# Minibinder design review: a Neomicrococcus N-acetyltransferase domain

The target is an N-acetyltransferase domain-containing protein from Neomicrococcus, and the sequence here may be one domain of it. The site spans a strand, the loop after it and nearby helices. The binder is an 88-residue miniprotein that meets it mainly through two helices.

Target sequence: MSDDQFSVHFADHPSRFELRDGDKAIGEARFKDVEVDGQAQRIFYHTVVSEEYGGQGLAGRLAAYALQRAEAENRVVVPVCPYIKAYVAKHPEYQTNSTAAQPRHLELLNSGGK

Starting binder: GEGELSESESAAFIKLYSKDLISNVKAAMENKNKKQFRKTYKLHKKVLKEYGISIKALKKELPKDVVDYLDEVEKDGDDDDEDDDDDD

The predicted pose of the binder on its target:
């Protein structure tokens, strides 16, 4: 019942995975794809989920979806935002496809405009 | 393996994390769920501590209403609540 009402979709402007309740956006994980020394990486730099929906595991579903997509697309996860960073720290299955954020990653995020 | 950051590196992380935190605070204010937000804020504080970035420095980059909300949340949870640290 409740699982039919929630979904995760890719959206752009900016590139993000959007958690929805029906047609209503209730959370997102924003990312930027970069190439660092020939390696494809996905920098997760912003995550928010509506606190009204807290306690239903929805932030975890969003994070798991985002990390699984990066793995399927052969992109190494760079967890900058606190939520994704903490999620990776608590879920060892995602740690081998993750690398720590470095100052160069922040420069790539800033040089992209905002 | 993050060790200590330079001043310019710290400023870059502060800028990024302030934008992230502003969005999370606004979501919490709309839903009036301080308890759930306290968990989110704990994650932010933990990451800042790992990078050696003070909360005070972060708050300087935040709008006043956001800072007021954070201060309010800190007051409610500032007594030694026996962190129910199921994680530890």
């Amino acid at each position: 019942m409740s699982d039919d009402q929630f979904s995760v979709h890719f959206a752009d402007h900016p590139s993000r995975f959007e958690l929805r309740d029906g047609d209503k956006a209730i959370g997102e994980a924003r990312f930027k794809d970069v190439e660092v020394d020939g390696q494809a990486q996905r920098i997760f730099y912003h995550t928010v989920v509506s606190e009204e929906y807290g306690g239903q595991g929805l932030a975890g579903r969003l994070a798991a979806y985002a990390l699984q997509r990066a793995e399927a697309e052969n992109r190494v996860v760079v967890p900058v935002c606190p939520y994704i960073k903490a999620y990776v720290a608590k879920h060892p299955e995602y740690q081998t496809n993750s690398t720590a954020a470095q100052p160069r990653h922040l420069e790539l995020l800033n040089s992209g405009g905002k | 393996g993050e060790g200590e950051l330079s001043e310019s590196e710290s400023a870059a992380f502060i800028k990024l994390y302030s934008k992230d935190l502003i969005s999370n605070v606004k979501a919490a204010m709309e839903n009036k769920n301080k308890k759930q937000f306290r968990k989110t804020y704990k994650l932010h504080k933990k990451v800042l501590k790992e990078y050696g970035i003070s909360i005070k420095a972060l708050k300087k980059e935040l709008p006043k209403d956001v800072v007021d909300y954070l201060d309010e949340v800190e007051k409610d949870g500032d007594d030694d609540d026996e962190d129910d640290d199921d994680d530890d």

All structures are predictions, and every change in binding is a computational model's assessment of them, with nothing measured. Each variant makes replacements in the template, the best binder so far, and they carry forward only if it outranks that template.

## The target's strand, its loop and the flanking helix

The first variant, p.Glu2Arg with p.Ser23Thr and p.Leu43Ile, scores below the starting template. In that template, binder Glu2, in the N-terminal loop, forms a salt bridge with target Lys85. On the binder's first helix, Ser23 hydrogen-bonds to target His46 and rests against Val48, while Leu43 on its second helix meets target Tyr83 and Ala86. The variant cannot be placed reliably, so charge reversal and added β-branching in the helices are only possible causes.

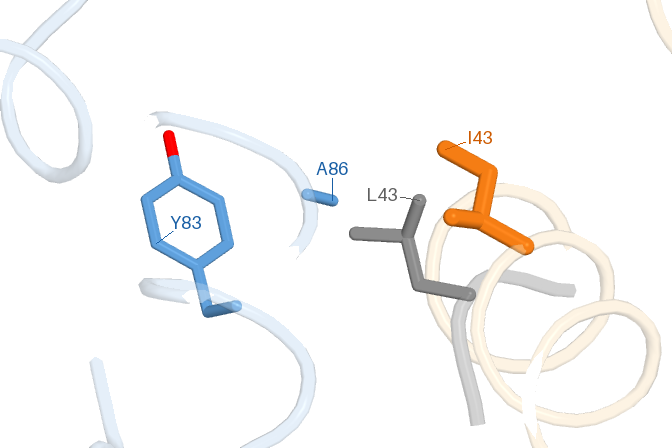
Binder p.Leu43Ile, overlaid on the earlier pose, with the old side chain gray, the new one orange and target Tyr83 and Ala86 blue. Throughout, dashed lines are the polar contacts of just the one model drawn; only those that persist from model to model count as bonds in the text.

Combining p.Asp20Ser and p.Asn31Asp on the first helix gives a predicted loss. Binder Asp20 hydrogen-bonds to target His46 and the Thr47 backbone; binder Asn31 bonds to target Ser50 and lies against Glu51 and Glu52. The new pose is uncertain, but serine may be too short to reach the strand, and aspartate may be repelled by the glutamates.

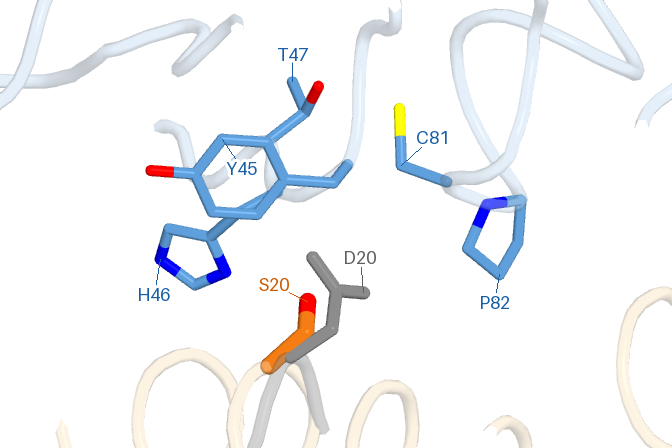
Binder p.Asp20Ser, overlaid on the earlier pose, near target His46 and Thr47.

Alone, p.Ala28Ser ranks worse. Binder Ala28, on the first helix, only grazes target Glu51, and the variant has no dependable pose, so contacts explain little. Serine's lower helix propensity could contribute.

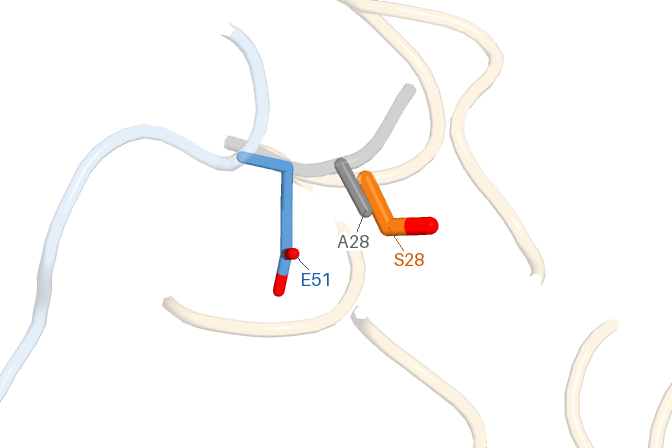
Binder p.Ala28Ser beside target Glu51.

## The surface around target Val80 and Pro82, and the Glu51 edge

The variant with p.Leu5Phe and p.Leu16Ile scores above the start and becomes the template. On the first helix, binder Leu16 lies against target Tyr45, Val80 and Leu109, whereas isoleucine meets Leu106, Leu109 and Asn110. Binder loop position 5, previously without a steady partner, now brushes target Ala101.

Other contacts shift too. Binder Phe13 reaches target Val80 and binder Tyr51 bonds to the target's Pro79 backbone, while binder Tyr17 leaves target Val80 and binder Asn31 loses its bond to target Ser50. The gain may reflect this resettling, and neither replacement can take sole credit.

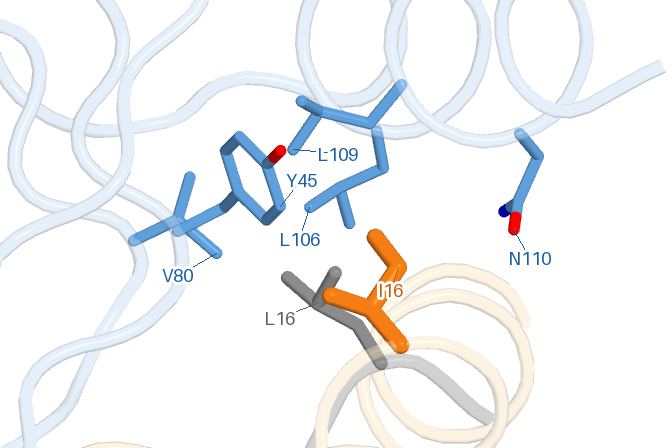
Binder p.Leu16Ile among target Tyr45, Val80, Leu106, Leu109 and Asn110.

Together, p.Glu2Asp, p.Asn33His and p.Leu43Phe bring a large predicted loss. Binder Glu2 has no steady contact in this template, but Asn33, between the binder's helices, hydrogen-bonds to the target's Glu51 backbone. Histidine might disrupt that bond, or phenylalanine might crowd target Tyr83 and Ala86 where leucine fits. Without a trustworthy pose, both remain conjecture.

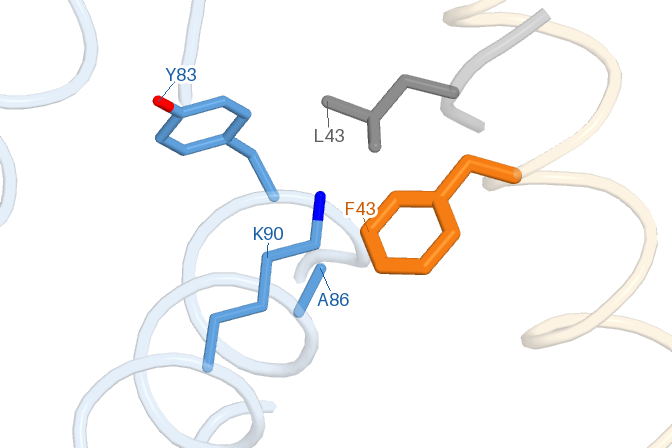
Binder p.Leu43Phe near target Tyr83, Ala86 and Lys90.

On the second helix, p.Tyr51Leu scores far below the template. Binder Tyr51 hydrogen-bonds to the target backbone at Pro79 and Val80 and leans on Lys85. Leucine's side chain cannot make such bonds, which may be why the variant finds no clear placement.

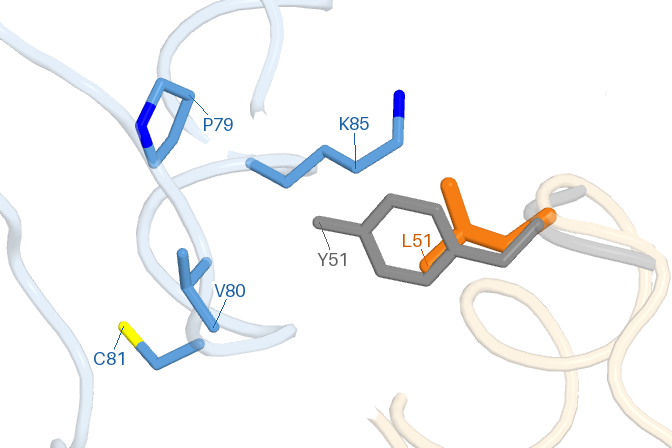
Binder p.Tyr51Leu, overlaid on the earlier pose, near target Pro79, Val80 and Lys85.

The p.Tyr17Arg variant is far inferior by the score. Binder Tyr17, on the first helix, covers target Pro82, while the arginine's position is unresolved. A charged group probably suits this nonpolar surface less well than a ring does.

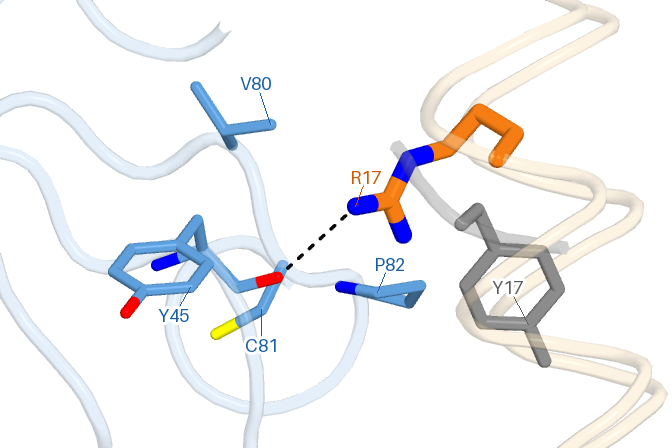
Binder p.Tyr17Arg near target Tyr45, Val80 and Pro82.

With p.Phe37Lys and p.Tyr51Trp, both on the second helix, the binder ranks far worse. In the template, binder Phe37 makes a backbone hydrogen bond with target Glu51, and binder Tyr51 bonds to the target backbone. No reliable pose emerges. Lysine may remove supporting aromatic packing, and tryptophan may be unable to match tyrosine's bonding geometry.

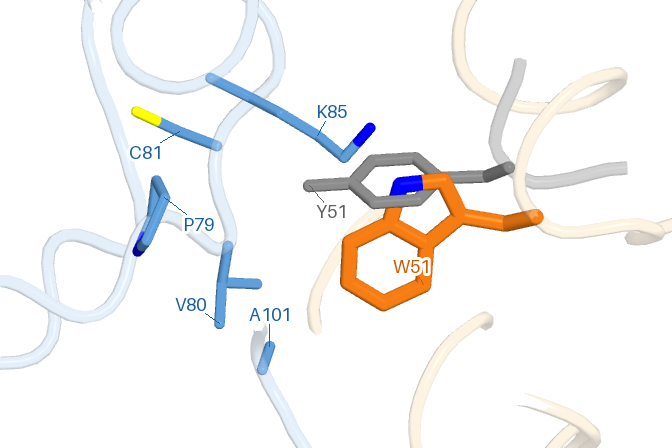
Binder p.Tyr51Trp near target Pro79, Val80, Lys85 and Ala101.

Next, p.Tyr51Ala produces a large predicted loss. A methyl group is unlikely to reach the target backbone or Lys85, although the variant's pose is uncertain. Alongside the leucine and tryptophan variants, this suggests that the present template depends on tyrosine's reach and hydroxyl.

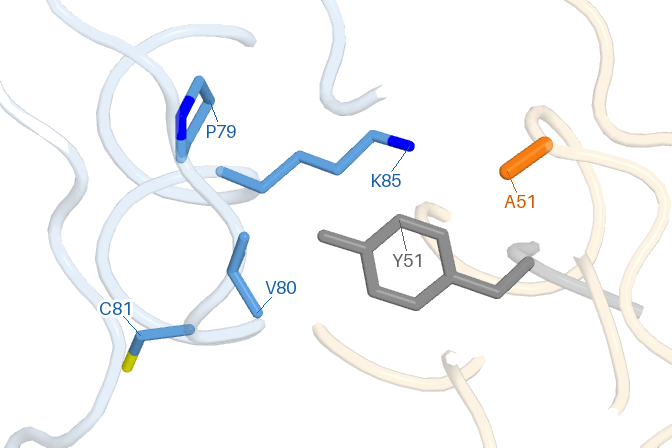
Binder p.Tyr51Ala opposite target Pro79, Val80 and Lys85.

The replacement p.Phe37Tyr scores below the template. An added hydroxyl need not disturb the backbone hydrogen bond between binder Phe37 and target Glu51, and the variant cannot be positioned with confidence. The contacts leave this loss unexplained.

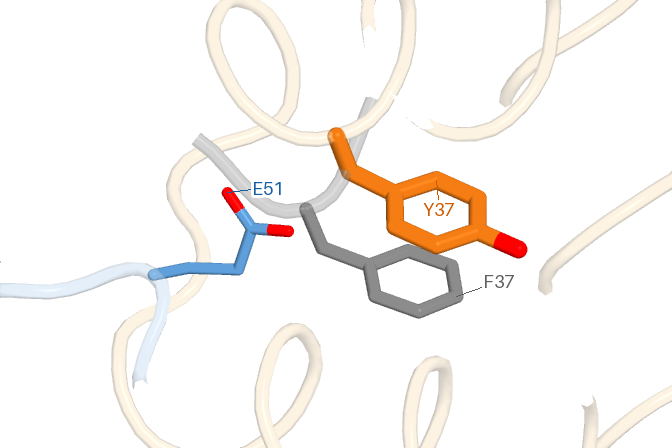
Binder p.Phe37Tyr beside target Glu51.

On the second helix, p.Val47Ser yields a predicted gain and is kept. Binder Val47 touches target Pro82 and Lys85; serine retains only Pro82. Binder Tyr17 recovers its packing and backbone bond at target Val80, and binder Asn31 its bond to target Ser50, while binder Tyr51 loses its bond to target Pro79. The smaller side chain may let the first helix settle more favorably.

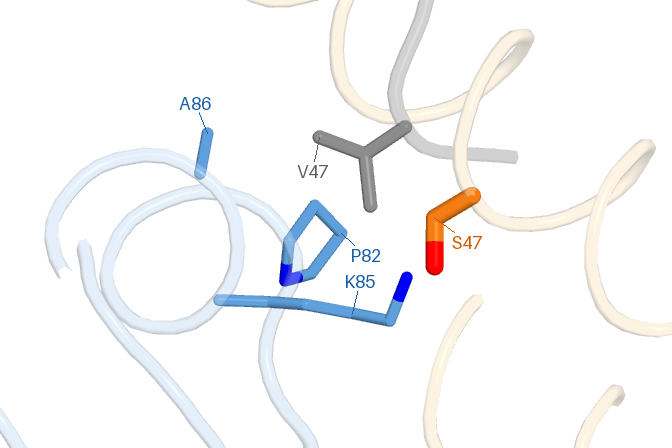
Binder p.Val47Ser near target Pro82, Lys85 and Ala86.

## The middle of the binder's first helix

Pairing p.Asn24Met with p.Ala28Ser ranks far worse. Binder Asn24 hydrogen-bonds to the target's Thr47 backbone and sits against Val48, whereas methionine holds no steady contact. Binder Ser28, like alanine, merely skims target Glu51. Also lost are the bonds from binder Asp20 and Asn31 to target Thr47 and Ser50, respectively, and binder Leu43's contact with target Ala86. Removing the amide plausibly loosens the strand contact, but p.Ala28Ser lost alone earlier and may share the blame.

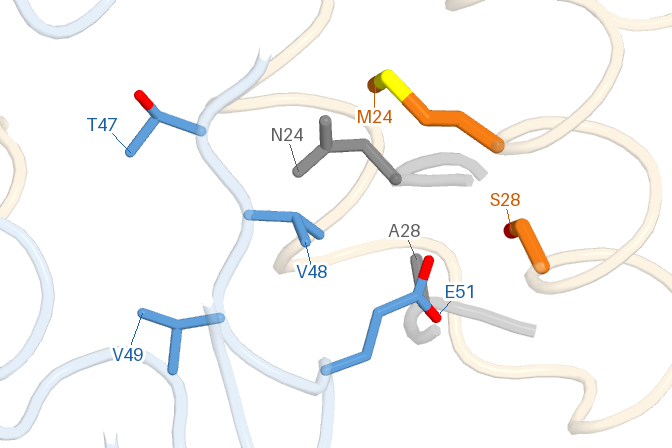
Binder p.Asn24Met and p.Ala28Ser along target Thr47, Val48 and Glu51.

The p.Tyr17Met variant is superior by the score and becomes the template. Methionine keeps the contact with target Pro82 while giving up tyrosine's packing and backbone bond at target Val80, so the contacts alone do not explain the gain. Given the arginine result, a flexible side chain may suit this spot provided it is nonpolar.

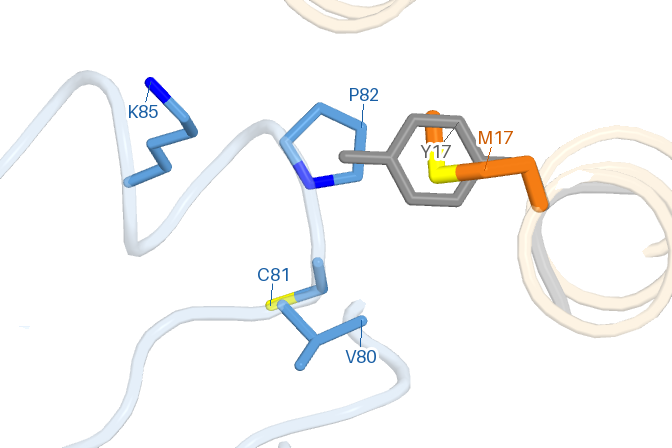
Binder p.Tyr17Met near target Val80 and Pro82.

Introducing p.Ala27Val ranks better, and the replacement carries forward. Binder Ala27 scarcely reaches target Val48 and Glu51, whereas valine sits against target Val48 and Ser50. Filling that space probably outweighs the lost contact between binder Gln36 and target Gly54.

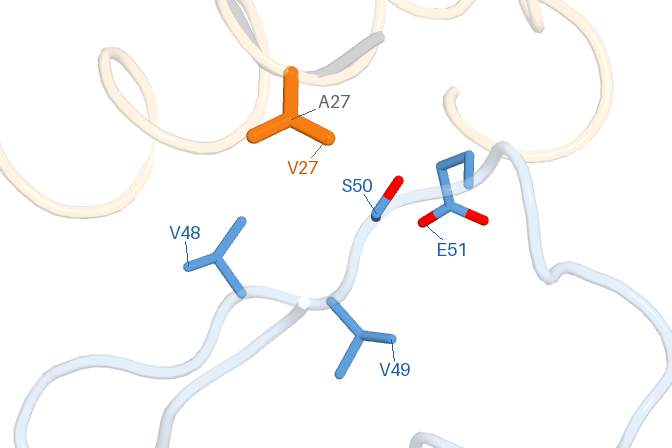
Binder p.Ala27Val near target Val48, Ser50 and Glu51.

The combination of p.Lys15Ala, p.Asp20Glu and p.Leu43Tyr is inferior by the score. Binder Ala15 loses lysine's contact with target Asn110, which binder Ile16 also leaves. Binder Glu20 keeps the bond to the target's Thr47 backbone and still touches His46, but no longer hydrogen-bonds to it. Binder Tyr43 adds packing on target Pro82 and a bond to Lys90. The first helix's losses may outweigh these additions, though the effects cannot be separated.

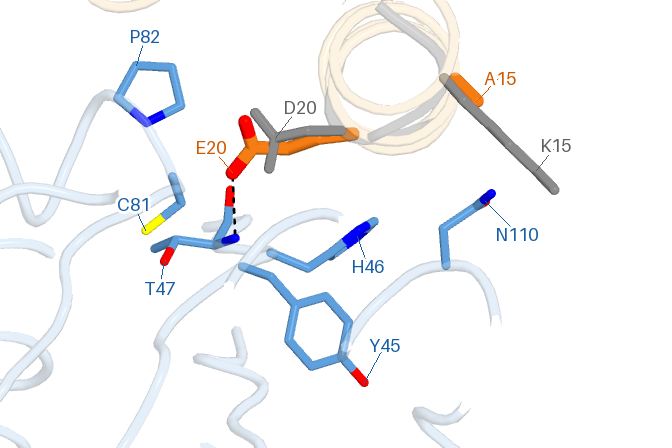
Binder p.Asp20Glu and p.Lys15Ala with target His46, Thr47 and Asn110.

## The target's helix from Pro103 to Asn110

A variant carrying p.Phe5Leu and p.Tyr51Ala scores above the template, and both replacements stay. Binder Leu5 lies against target Pro103 and Leu106, as phenylalanine does in the template. Binder Ala51 has no steady contact, and binder Ile16 loses target Asn110. By this stage binder Tyr51 only grazes target Lys85 and Ala101, its backbone bonds gone, which may explain why a previously costly replacement is tolerated. No new contact accounts for the gain.

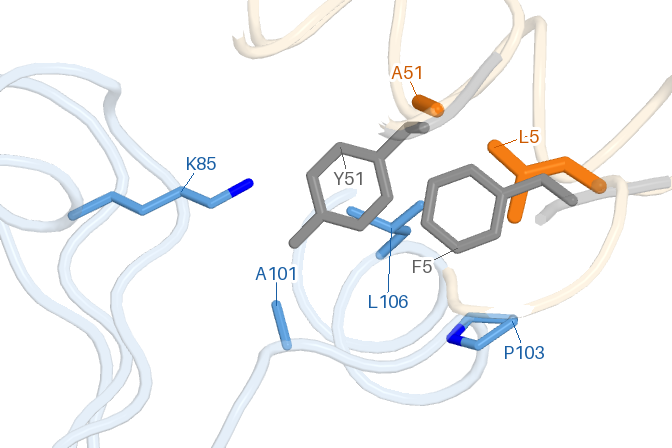
Binder p.Phe5Leu and p.Tyr51Ala with target Lys85, Ala101, Pro103 and Leu106.

On the first helix, p.Ser8Arg, p.Ala12Ile and p.Val25Ala give a predicted gain and are retained. Binder Arg8 forms a salt bridge with target Glu107, where serine had no steady partner. Binder Ile12 extends alanine's contact with target Leu106 to Glu107 and Asn110, although binder Ile16 leaves Leu106. Binder position 25 has no steady contact either way. Charge pairing and fuller packing are plausible contributors, but neither is tested alone.

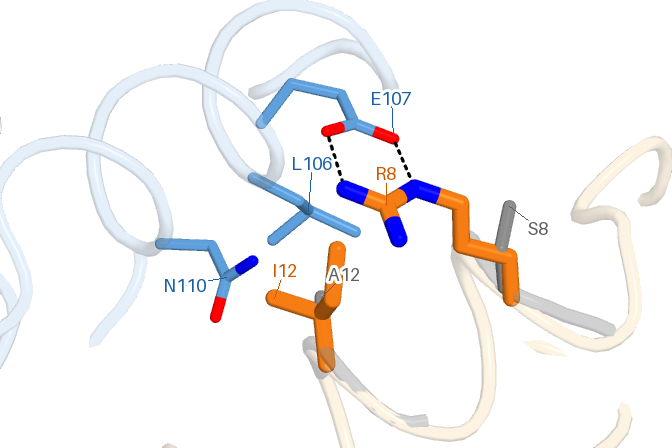
Binder p.Ala12Ile and p.Ser8Arg near target Leu106, Glu107 and Asn110.

## The whole interface

That last variant is the best overall, ranking far better than the start, with a confidently predicted interface.

Final binder: GEGELSERESAIFIKIMSKDLISNAKVAMENKNKKQFRKTYKLHKKSLKEAGISIKALKKELPKDVVDYLDEVEKDGDDDDEDDDDDD

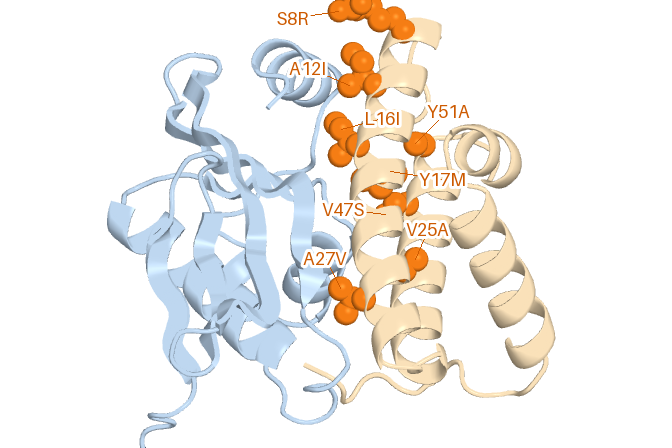
The final complex, with the target pale blue, the binder pale orange and side chains that differ from the start as orange spheres.

Along the target's strand and loop, the predictions favor short polar side chains: binder Asp20 for target His46 and the Thr47 backbone, binder Asn24 for that same backbone, and binder Asn31 and Asn33 for target Ser50 and the Glu51 backbone. Beside them, binder Val27 supplies compact packing against target Val48.

Around target Pro82, they favor nonpolar Met17 and Leu43 on the binder, with His44 alongside and a small Ser47, while binder Glu50 pairs with target Lys85. The target's Pro103 to Asn110 helix takes hydrophobic binder residues at 5, 12, 13 and 16, with binder Arg8 opposite target Glu107.

The predictions disfavor arginine at binder position 17, serine at 28 and tyrosine at 37. Variants replacing binder Asp20, Asn24, Asn31, Asn33 or Leu43 also lose, though always with other replacements present. Binder Tyr51 appears worth keeping while it bonds to the target backbone, so its current contacts should guide any decision to replace it.